# Side-chain substitutions in a minibinder against ribonuclease VapC

The binding site on VapC, a ribonuclease from Alphaproteobacteria, mixes nonpolar side chains with charged groups and exposed backbone. A binder has to cover the greasy surface while replacing the hydrogen bonds to water that nearby polar groups give up. A 64-residue helical minibinder was varied against this site. All structures and changes in binding came from computation, not experiment.

Target sequence: MILLDTNVLIALVGGRELRAQARDAIRAATPAGAVLVSAASAWEIGLLATRTGRTAGMFLPDGRRWFADALQLPGIREVPFTAGIALDAAYLPGLLHRDPSDRWLIATARVLQVPLLTRDRAILAYADTGHVTAIAA

Starting binder: SLTDEEAEAEAERLAREQEEAAKSDKPKAEELLEELKRLAAESGNPKVFSKAMRVQYEFYKLNN

In silico complex, binder last:
């Protein structure tokens, strides 16, 4: 099983390049329906989709339908944001930026004991301290 | 296993056939969309995932 961060989900569905290791991880997880997407990413996509300007039209026809349609793609499965995940996000060990979305995704990966696929340098640096497994995408 | 170029070409073929089938044979069009999704799964290729997403959107937007 693997967990996608929000930007990796958007890149996958939008057809943008991913590093070979991320593609290999996605391919390996797909037969088991184990490409996981967090409810936190639904929140982030909803925020991006309701903004004006640069993100307008990014999520056709709207953020709700876009996210529902993404979940119909092969191997992709939603995981809920639980109280256990919320508490782990609040109590993350080590030094990490307070961005709620990053903390929610890291905590989800930790509780489920799965790698987080990400492009975020801060998350990758945090993973180097050993508190989460991350794969650069 | 297909190369990226082979998977992308196959995805384009499936998408064209699906679009044509959707005009008069919706069960066939659904079958072709599912084949395209299997190709995305087998390839791990983001361009095939994106094609599947767009074909799915186009097919179901008229059934809203």

Each trial was compared with the parent sequence, the best design up to that point. Substitutions always refer to the binder.

## 1. p.Tyr60Lys

Binder Tyr60, in helix 3, had no steady contact with the target. With lysine there, predicted affinity rose, and the substitution entered the parent sequence. Lys60 formed a salt bridge with target Asp69 and a hydrogen bond to target Gln72, suggesting that its flexible, positive side chain suited this polar edge.

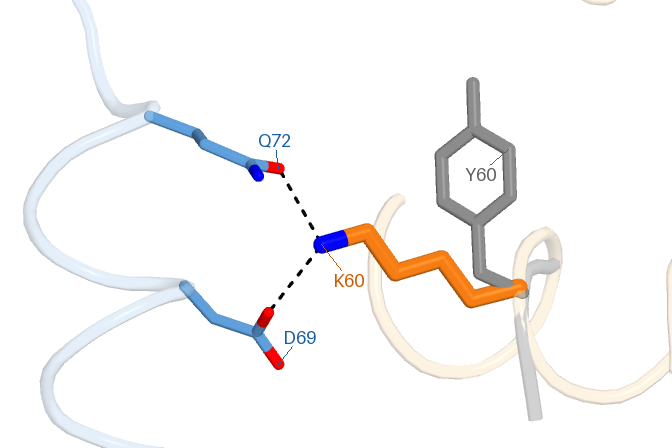
Position 60 in p.Tyr60Lys, with the old side chain gray, the new one orange, and target Asp69 and Gln72 blue. Dashes in these pictures mark polar contacts in a single prediction; the description keeps to bonds found in a majority of the models.

## 2. p.Lys37Glu, p.Phe49Leu and p.Tyr57Trp

Binder Lys37, in helix 2, hydrogen-bonded to the target's Gln72 backbone and lay against Pro74. In helix 3, Phe49 covered target Leu12, Ile26, Leu73 and Pro74, while Tyr57 met Pro61. The combination was computed to be highly unfavorable. No reliable binding geometry emerged, so the effects of charge reversal and altered side-chain size could not be separated.

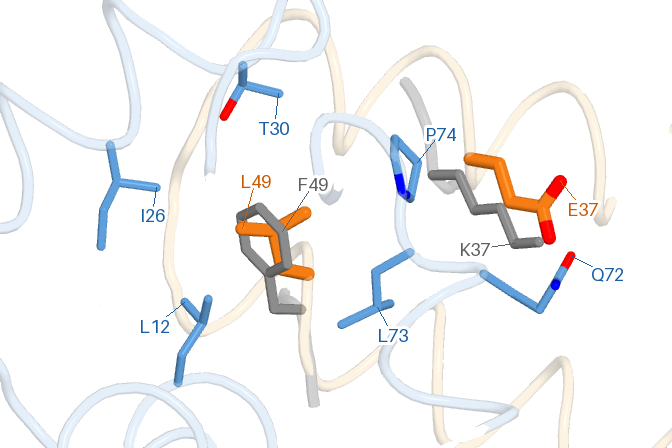
Substitutions p.Phe49Leu and p.Lys37Glu with target Leu12, Ile26 and Gln72 to Pro74.

## 3. p.Pro46Tyr

Binder Pro46, at the start of helix 3, nestled among target Leu12, Gly15, Arg16, Leu18 and Arg23. Tyrosine made predicted affinity fall steeply. It exchanged Leu18 for Glu17, the binder's Asp4 salt bridge moved from target Arg23 to Arg27, and Lys37 lost its hydrogen bond. The bulky ring probably shifted the whole binder.

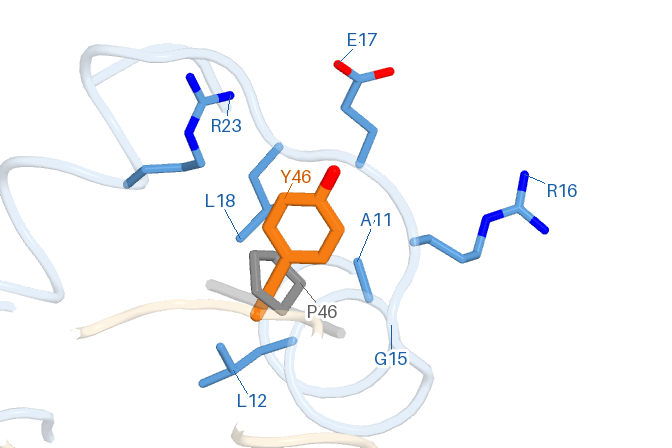
Substitution p.Pro46Tyr with target Leu12, Gly15 to Leu18, and Arg23.

## 4. p.Ala41Tyr and p.Ser43Asp

In helix 2, binder Ala41 rested on target Thr30 and Pro74, and Ser43 grazed Arg23 and Arg27. This variant ranked far lower and could not be placed with confidence. Crowding at position 41 and the new charge at 43 were both possible causes.

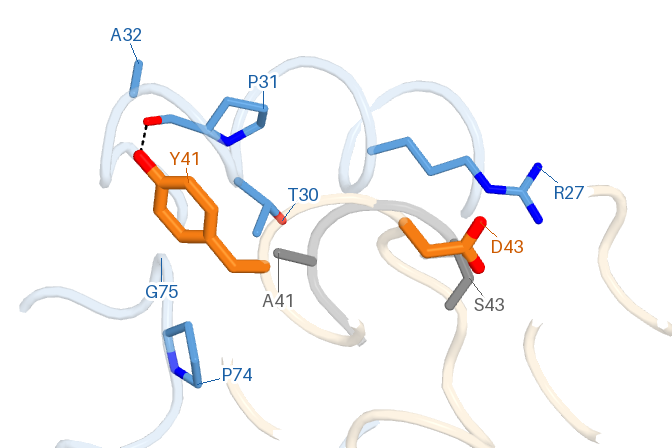
Substitutions p.Ala41Tyr and p.Ser43Asp with target Arg27, Thr30 and Pro74.

## 5. p.Lys37Phe

Binder Lys37 donated a hydrogen bond to the target's Gln72 backbone, beside Pro74. The phenylalanine variant was expected to be a much weaker binder. Its ring touched target Leu73 and Pro74 but could not supply that bond, and binder Phe49 left target Ile26. Nonpolar contact apparently did not compensate.

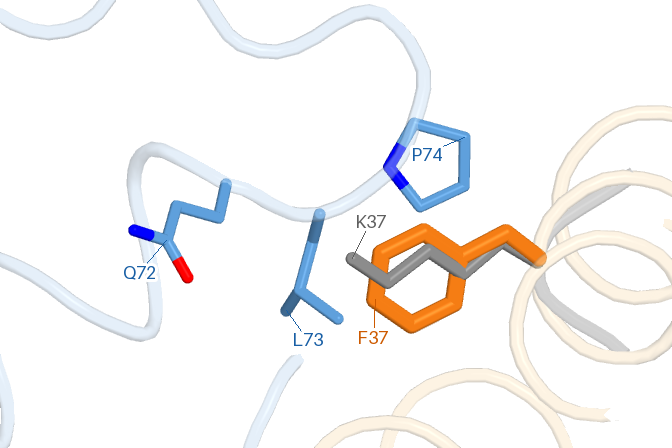
Substitution p.Lys37Phe with target Gln72, Leu73 and Pro74.

## 6. p.Pro46Glu, p.Met53Ile and p.Gln56Tyr

Along helix 3, binder Pro46 sat by the target's Gly15 loop, Met53 contacted target Val13, Trp66, Asp69, Ala70 and Leu73, and Gln56 hydrogen-bonded to the Asp69 backbone. Predicted affinity dropped sharply, leaving no dependable model of the complex. Disturbing several anchors together may have been too much.

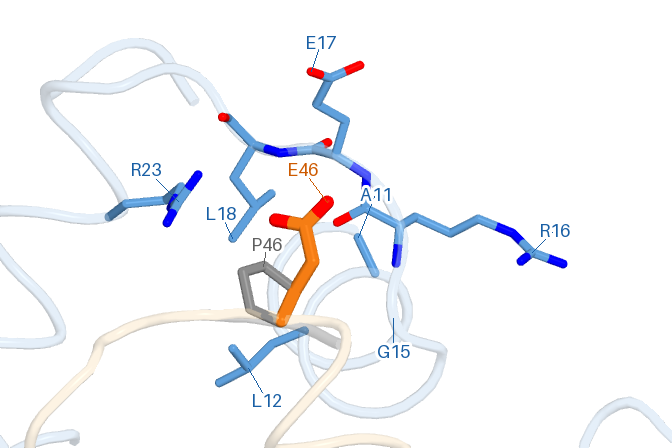
Substitution p.Pro46Glu, laid onto the earlier design's pose, with target Leu12, Gly15 to Leu18, and Arg23.

## 7. p.Ser43Asn, p.Gln56Leu and p.Tyr57Phe

Binder Ser43 skimmed target Arg23 and Arg27, Gln56 bonded to the target's Asp69 backbone, and Tyr57 leaned on target Pro61. Together, the substitutions ranked much lower, and the binder's position was uncertain. Leucine cannot reproduce the glutamine's hydrogen bond, a plausible but unisolated cause.

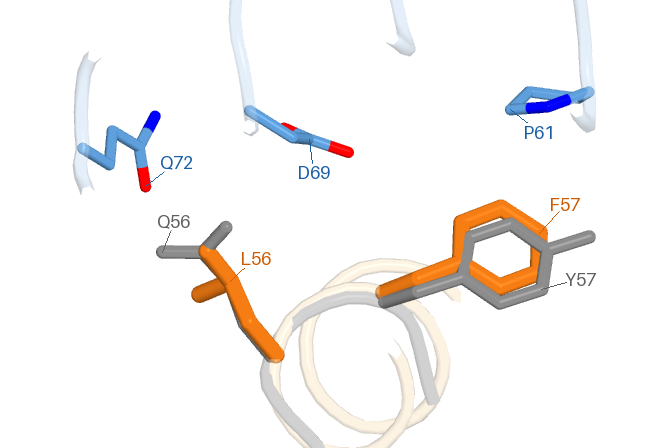
Substitutions p.Gln56Leu and p.Tyr57Phe with target Pro61, Asp69 and Gln72.

## 8. p.Lys37Val

Binder Lys37 reached past target Pro74 to the Gln72 backbone. Valine was computed to be strongly unfavorable and yielded no trustworthy pose. As with phenylalanine, the missing hydrogen-bond donor was a likely reason, and valine's branched side chain also suits helices less well.

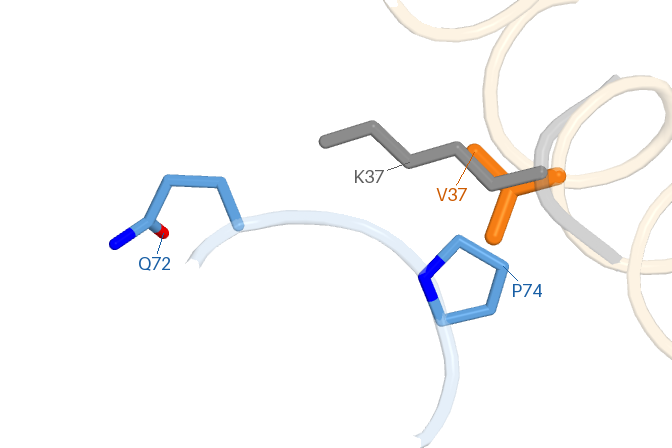
Substitution p.Lys37Val with target Gln72 and Pro74.

## 9. p.Asp4Gly, p.Ala41Leu and p.Phe49Leu

Binder Asp4, in helix 1, paired with target Arg23, while Ala41 and Phe49 both touched target Pro74. A far weaker binder was expected from this set, whose placement remained unresolved. Either removing the salt bridge or reshaping the surface facing Pro74 could have contributed.

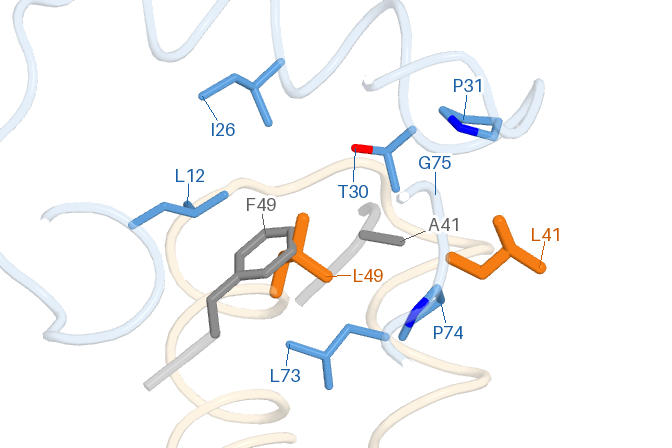
Substitutions p.Phe49Leu and p.Ala41Leu with target Leu12, Ile26, Thr30 and Pro74.

## 10. p.Asp4Asn, p.Ala52Gly and p.Tyr57Asn

Binder Asp4 formed the salt bridge with target Arg23; in helix 3, Ala52 brushed target Leu73 and Tyr57 met Pro61. Predicted affinity fell a long way, with no credible arrangement of the complex. Asparagine lacks the charge for that bridge and glycine tends to loosen helices, but neither effect was tested alone.

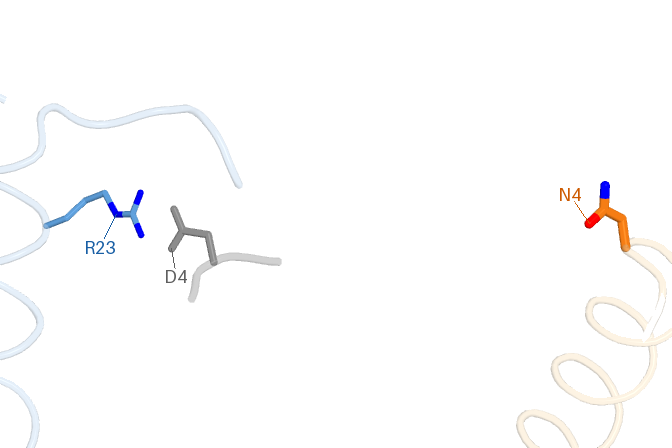
Substitution p.Asp4Asn, laid onto the earlier design's pose, with target Arg23.

## 11. p.Ser43Thr and p.Met53Phe

Binder Ser43 made marginal contact with target Arg23 and Arg27, and Met53 occupied the largely nonpolar patch around target Val13, Trp66 and Leu73. The pair was computed to be favorable, and both joined the parent sequence. Each new residue kept its predecessor's partners, so the contacts did not explain the gain. A rigid ring may have filled the patch better, although threonine could also have helped.

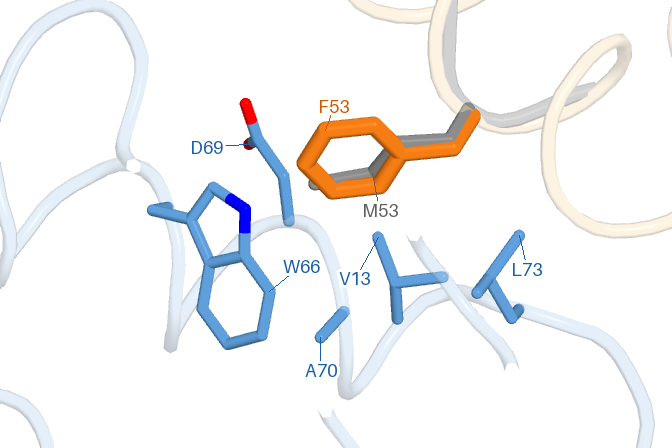
Substitution p.Met53Phe with target Val13, Trp66, Asp69, Ala70 and Leu73.

## 12. p.Ala40Tyr, p.Gln56Ile and p.Tyr57Phe

Binder Ala40, in helix 2, just reached target Pro74, Gln56 bonded to the target's Asp69 backbone, and Tyr57 touched target Pro61. The variant ranked far below the parent sequence. Tyr40 gained a hydrogen bond to target Thr30, Ile56 lay against Asp69 and Gln72, and Phe57 added Leu60. However, the bonds from binder positions 37 and 56 to the target backbone disappeared, which perhaps outweighed the added packing.

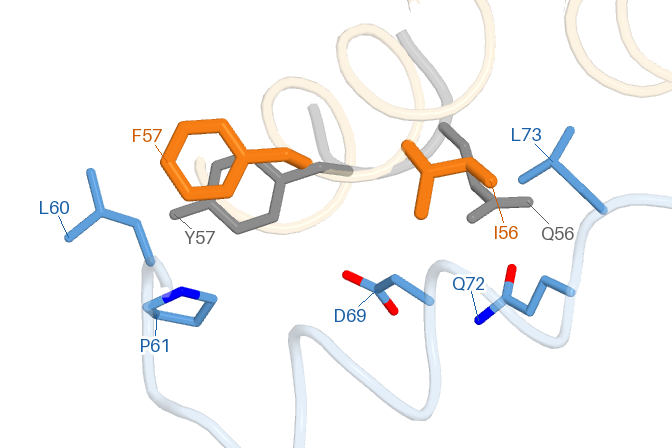
Substitutions p.Gln56Ile and p.Tyr57Phe with target Leu60, Pro61, Asp69 and Gln72.

## 13. p.Thr43Asp

Binder Thr43 lay at the fringe of target Arg23 and Arg27. Aspartate caused a large fall in predicted affinity. It formed no salt bridge with either arginine, and binder Ser50 lost contact with target Gly14. These small changes left the size of the penalty unexplained.

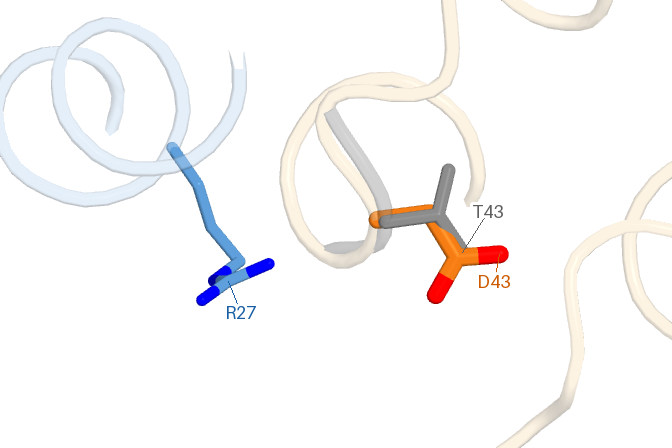
Substitution p.Thr43Asp with target Arg27.

## 14. p.Phe49Leu and p.Ser50Tyr

Binder Phe49 spanned target Leu12, Ile26, Leu73 and Pro74, while Ser50 hydrogen-bonded to the target's Val13 backbone beside Gly14. This variant was expected to be a weaker binder. Leu49 retained only Pro74, and Tyr50 lay over Gly14 and Gly15 without the bond. Binder Lys37 also lost its hydrogen bond and Asp4 switched to target Arg27, suggesting a displaced interface.

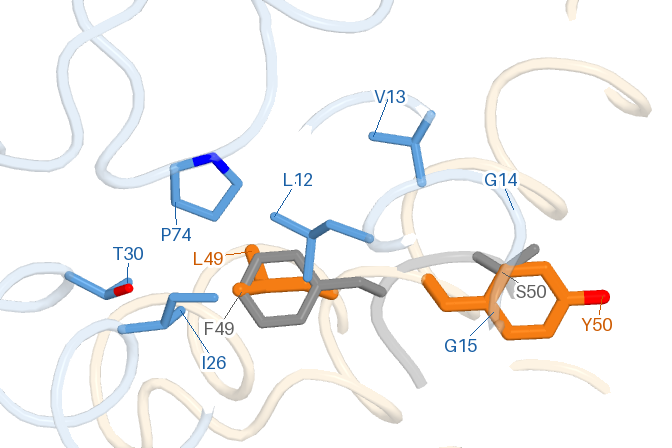
Substitutions p.Phe49Leu and p.Ser50Tyr with target Leu12 to Gly15, Ile26 and Pro74.

## 15. p.Phe49Tyr, p.Tyr57Arg and p.Asn63Gln

Binder Phe49 sat among target Leu12, Ile26, Leu73 and Pro74, Tyr57 touched target Pro61, and Asn63, late in helix 3, had no lasting partner. Predicted affinity rose, and all three substitutions were carried forward. Tyr49 gave up Ile26 but hydrogen-bonded to target Thr30 and the Pro74 backbone. Arg57 met target Leu60, Gln63 remained free, and binder Ala41 left Thr30. The added hydroxyl offered a plausible explanation, though it was not isolated.

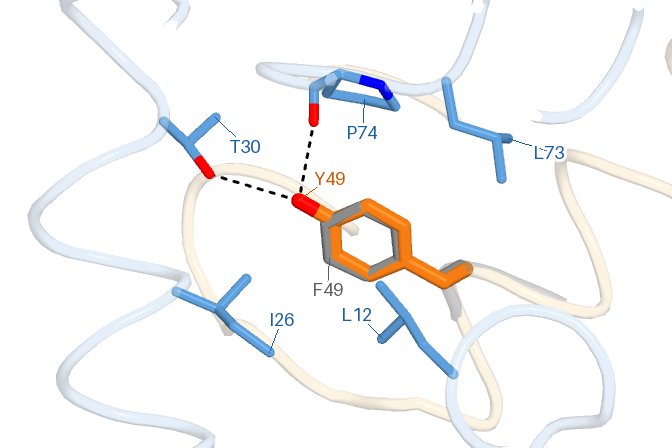
Substitution p.Phe49Tyr with target Leu12, Ile26, Thr30, Leu73 and Pro74.

## 16. p.Thr43Ser, p.Tyr49Phe and p.Phe53Met

Binder Thr43 grazed target Arg23 and Arg27, Tyr49 bonded to target Thr30 and Pro74, and Phe53 covered the target's Trp66 patch. Restoring the starting residues ranked lower. Positions 43 and 53 kept their partners and binder Ala41 regained Thr30, but both hydrogen bonds from position 49 vanished. This supported the value of the earlier substitutions as a group.

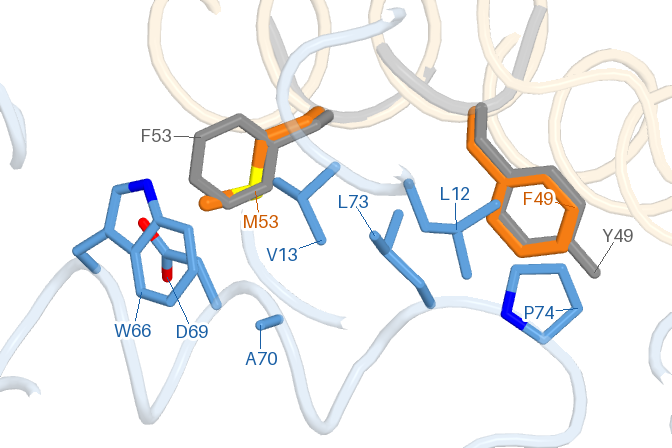
Substitutions p.Phe53Met and p.Tyr49Phe with target Leu12, Val13, Trp66, Leu73 and Pro74.

## 17. p.Asn45Ser, p.Phe53Tyr and p.Arg57Lys

Binder Asn45, in the loop before helix 3, brushed target Arg23, Phe53 touched target Trp66 and its neighbors, and Arg57 rested on target Leu60. The set was computed to be unfavorable. Ser45 made no steady contact and Tyr53 lost Trp66, although Lys57 bonded to the Leu60 backbone. A hydroxyl may have fitted poorly in the nonpolar patch.

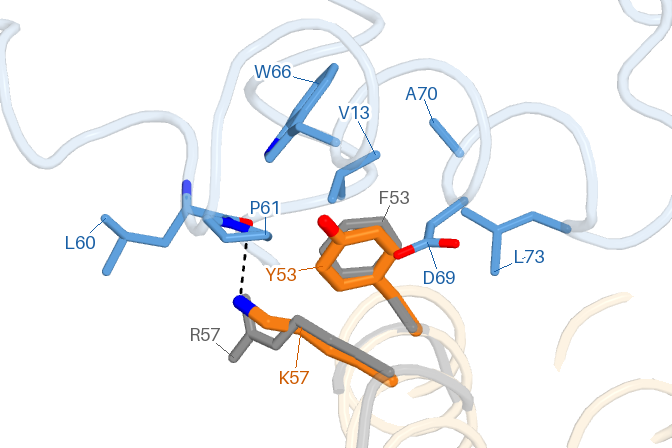
Substitutions p.Phe53Tyr and p.Arg57Lys with target Val13, Leu60, Trp66 and Leu73.

## 18. p.Lys37Leu

Binder Lys37 still bonded to the target's Gln72 backbone and touched Pro74. With leucine, predicted affinity fell. The Pro74 contact survived, but the bond was gone and binder Arg57 left target Leu60. Like phenylalanine and valine, leucine pointed to the importance of lysine's charged amino group.

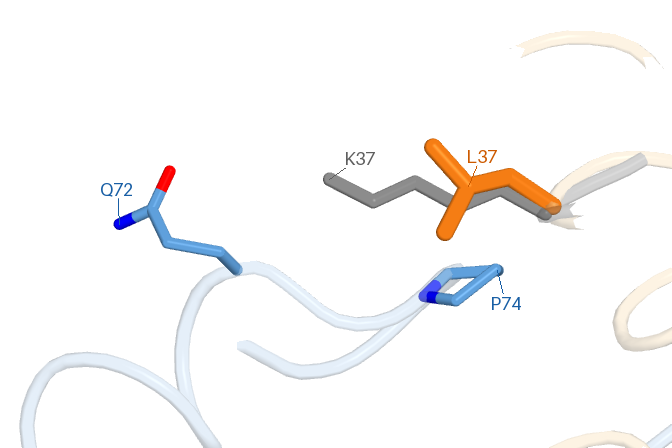
Substitution p.Lys37Leu with target Gln72 and Pro74.

## 19. p.Asn45Leu, p.Pro46Glu and p.Ala52Val

Binder Asn45 and Ala52 lightly touched target Arg23 and Leu73, respectively, while Pro46 fitted against target Leu12, Gly15, Leu18 and Arg23. The variant ranked lower. Leu45 and Val52 packed more closely on their partners, and Glu46 gained a salt bridge with Arg23 but lost Leu18. Binder Lys37, Ala41 and Ser50 each lost an interaction, so local gains probably came at the expense of overall fit.

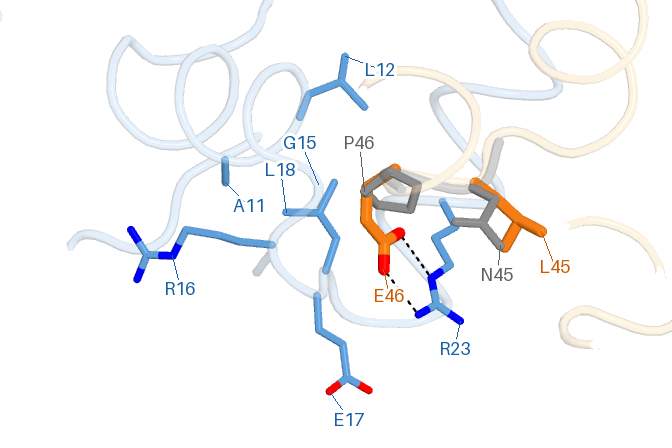
Substitutions p.Pro46Glu and p.Asn45Leu with target Leu12, Gly15 to Leu18, and Arg23.

## Final design and interface requirements

The best design came from trial 15 and carried p.Ser43Thr, p.Phe49Tyr, p.Met53Phe, p.Tyr57Arg, p.Tyr60Lys and p.Asn63Gln. It was expected to be a much stronger binder than the starting design, and its interface was modelled with confidence.

Final binder: SLTDEEAEAEAERLAREQEEAAKSDKPKAEELLEELKRLAAETGNPKVYSKAFRVQREFKKLQN

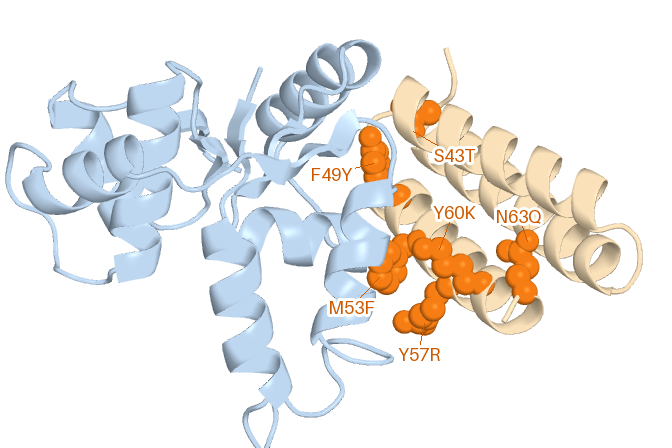
The final complex, with the target pale blue, the binder pale orange, and side chains that differ from the start as orange spheres.

The predictions favored an interface centered on binder helix 3: compact Pro46 against the target's Gly15 loop, Tyr49 combining ring packing with hydrogen bonds to target Thr30 and Pro74, and Phe53 on the patch around target Val13, Trp66 and Leu73. Around this core, they favored binder Lys60 opposite target Asp69 and Lys37 reaching the target's Gln72 backbone. Evidence from combined substitutions also supported keeping binder Asp4 paired with target Arg23, Ser50 and Gln56 bonded to the target backbone, and small residues at 40 and 41. Arginine was accommodated at 57.

Single substitutions argued against nonpolar residues at binder position 37, a bulky ring at 46 and aspartate at 43. Leucine at 49 appeared only in lower-ranked combinations. Overall, the predictions disfavored new contacts that came at the cost of existing hydrogen bonds to the target backbone.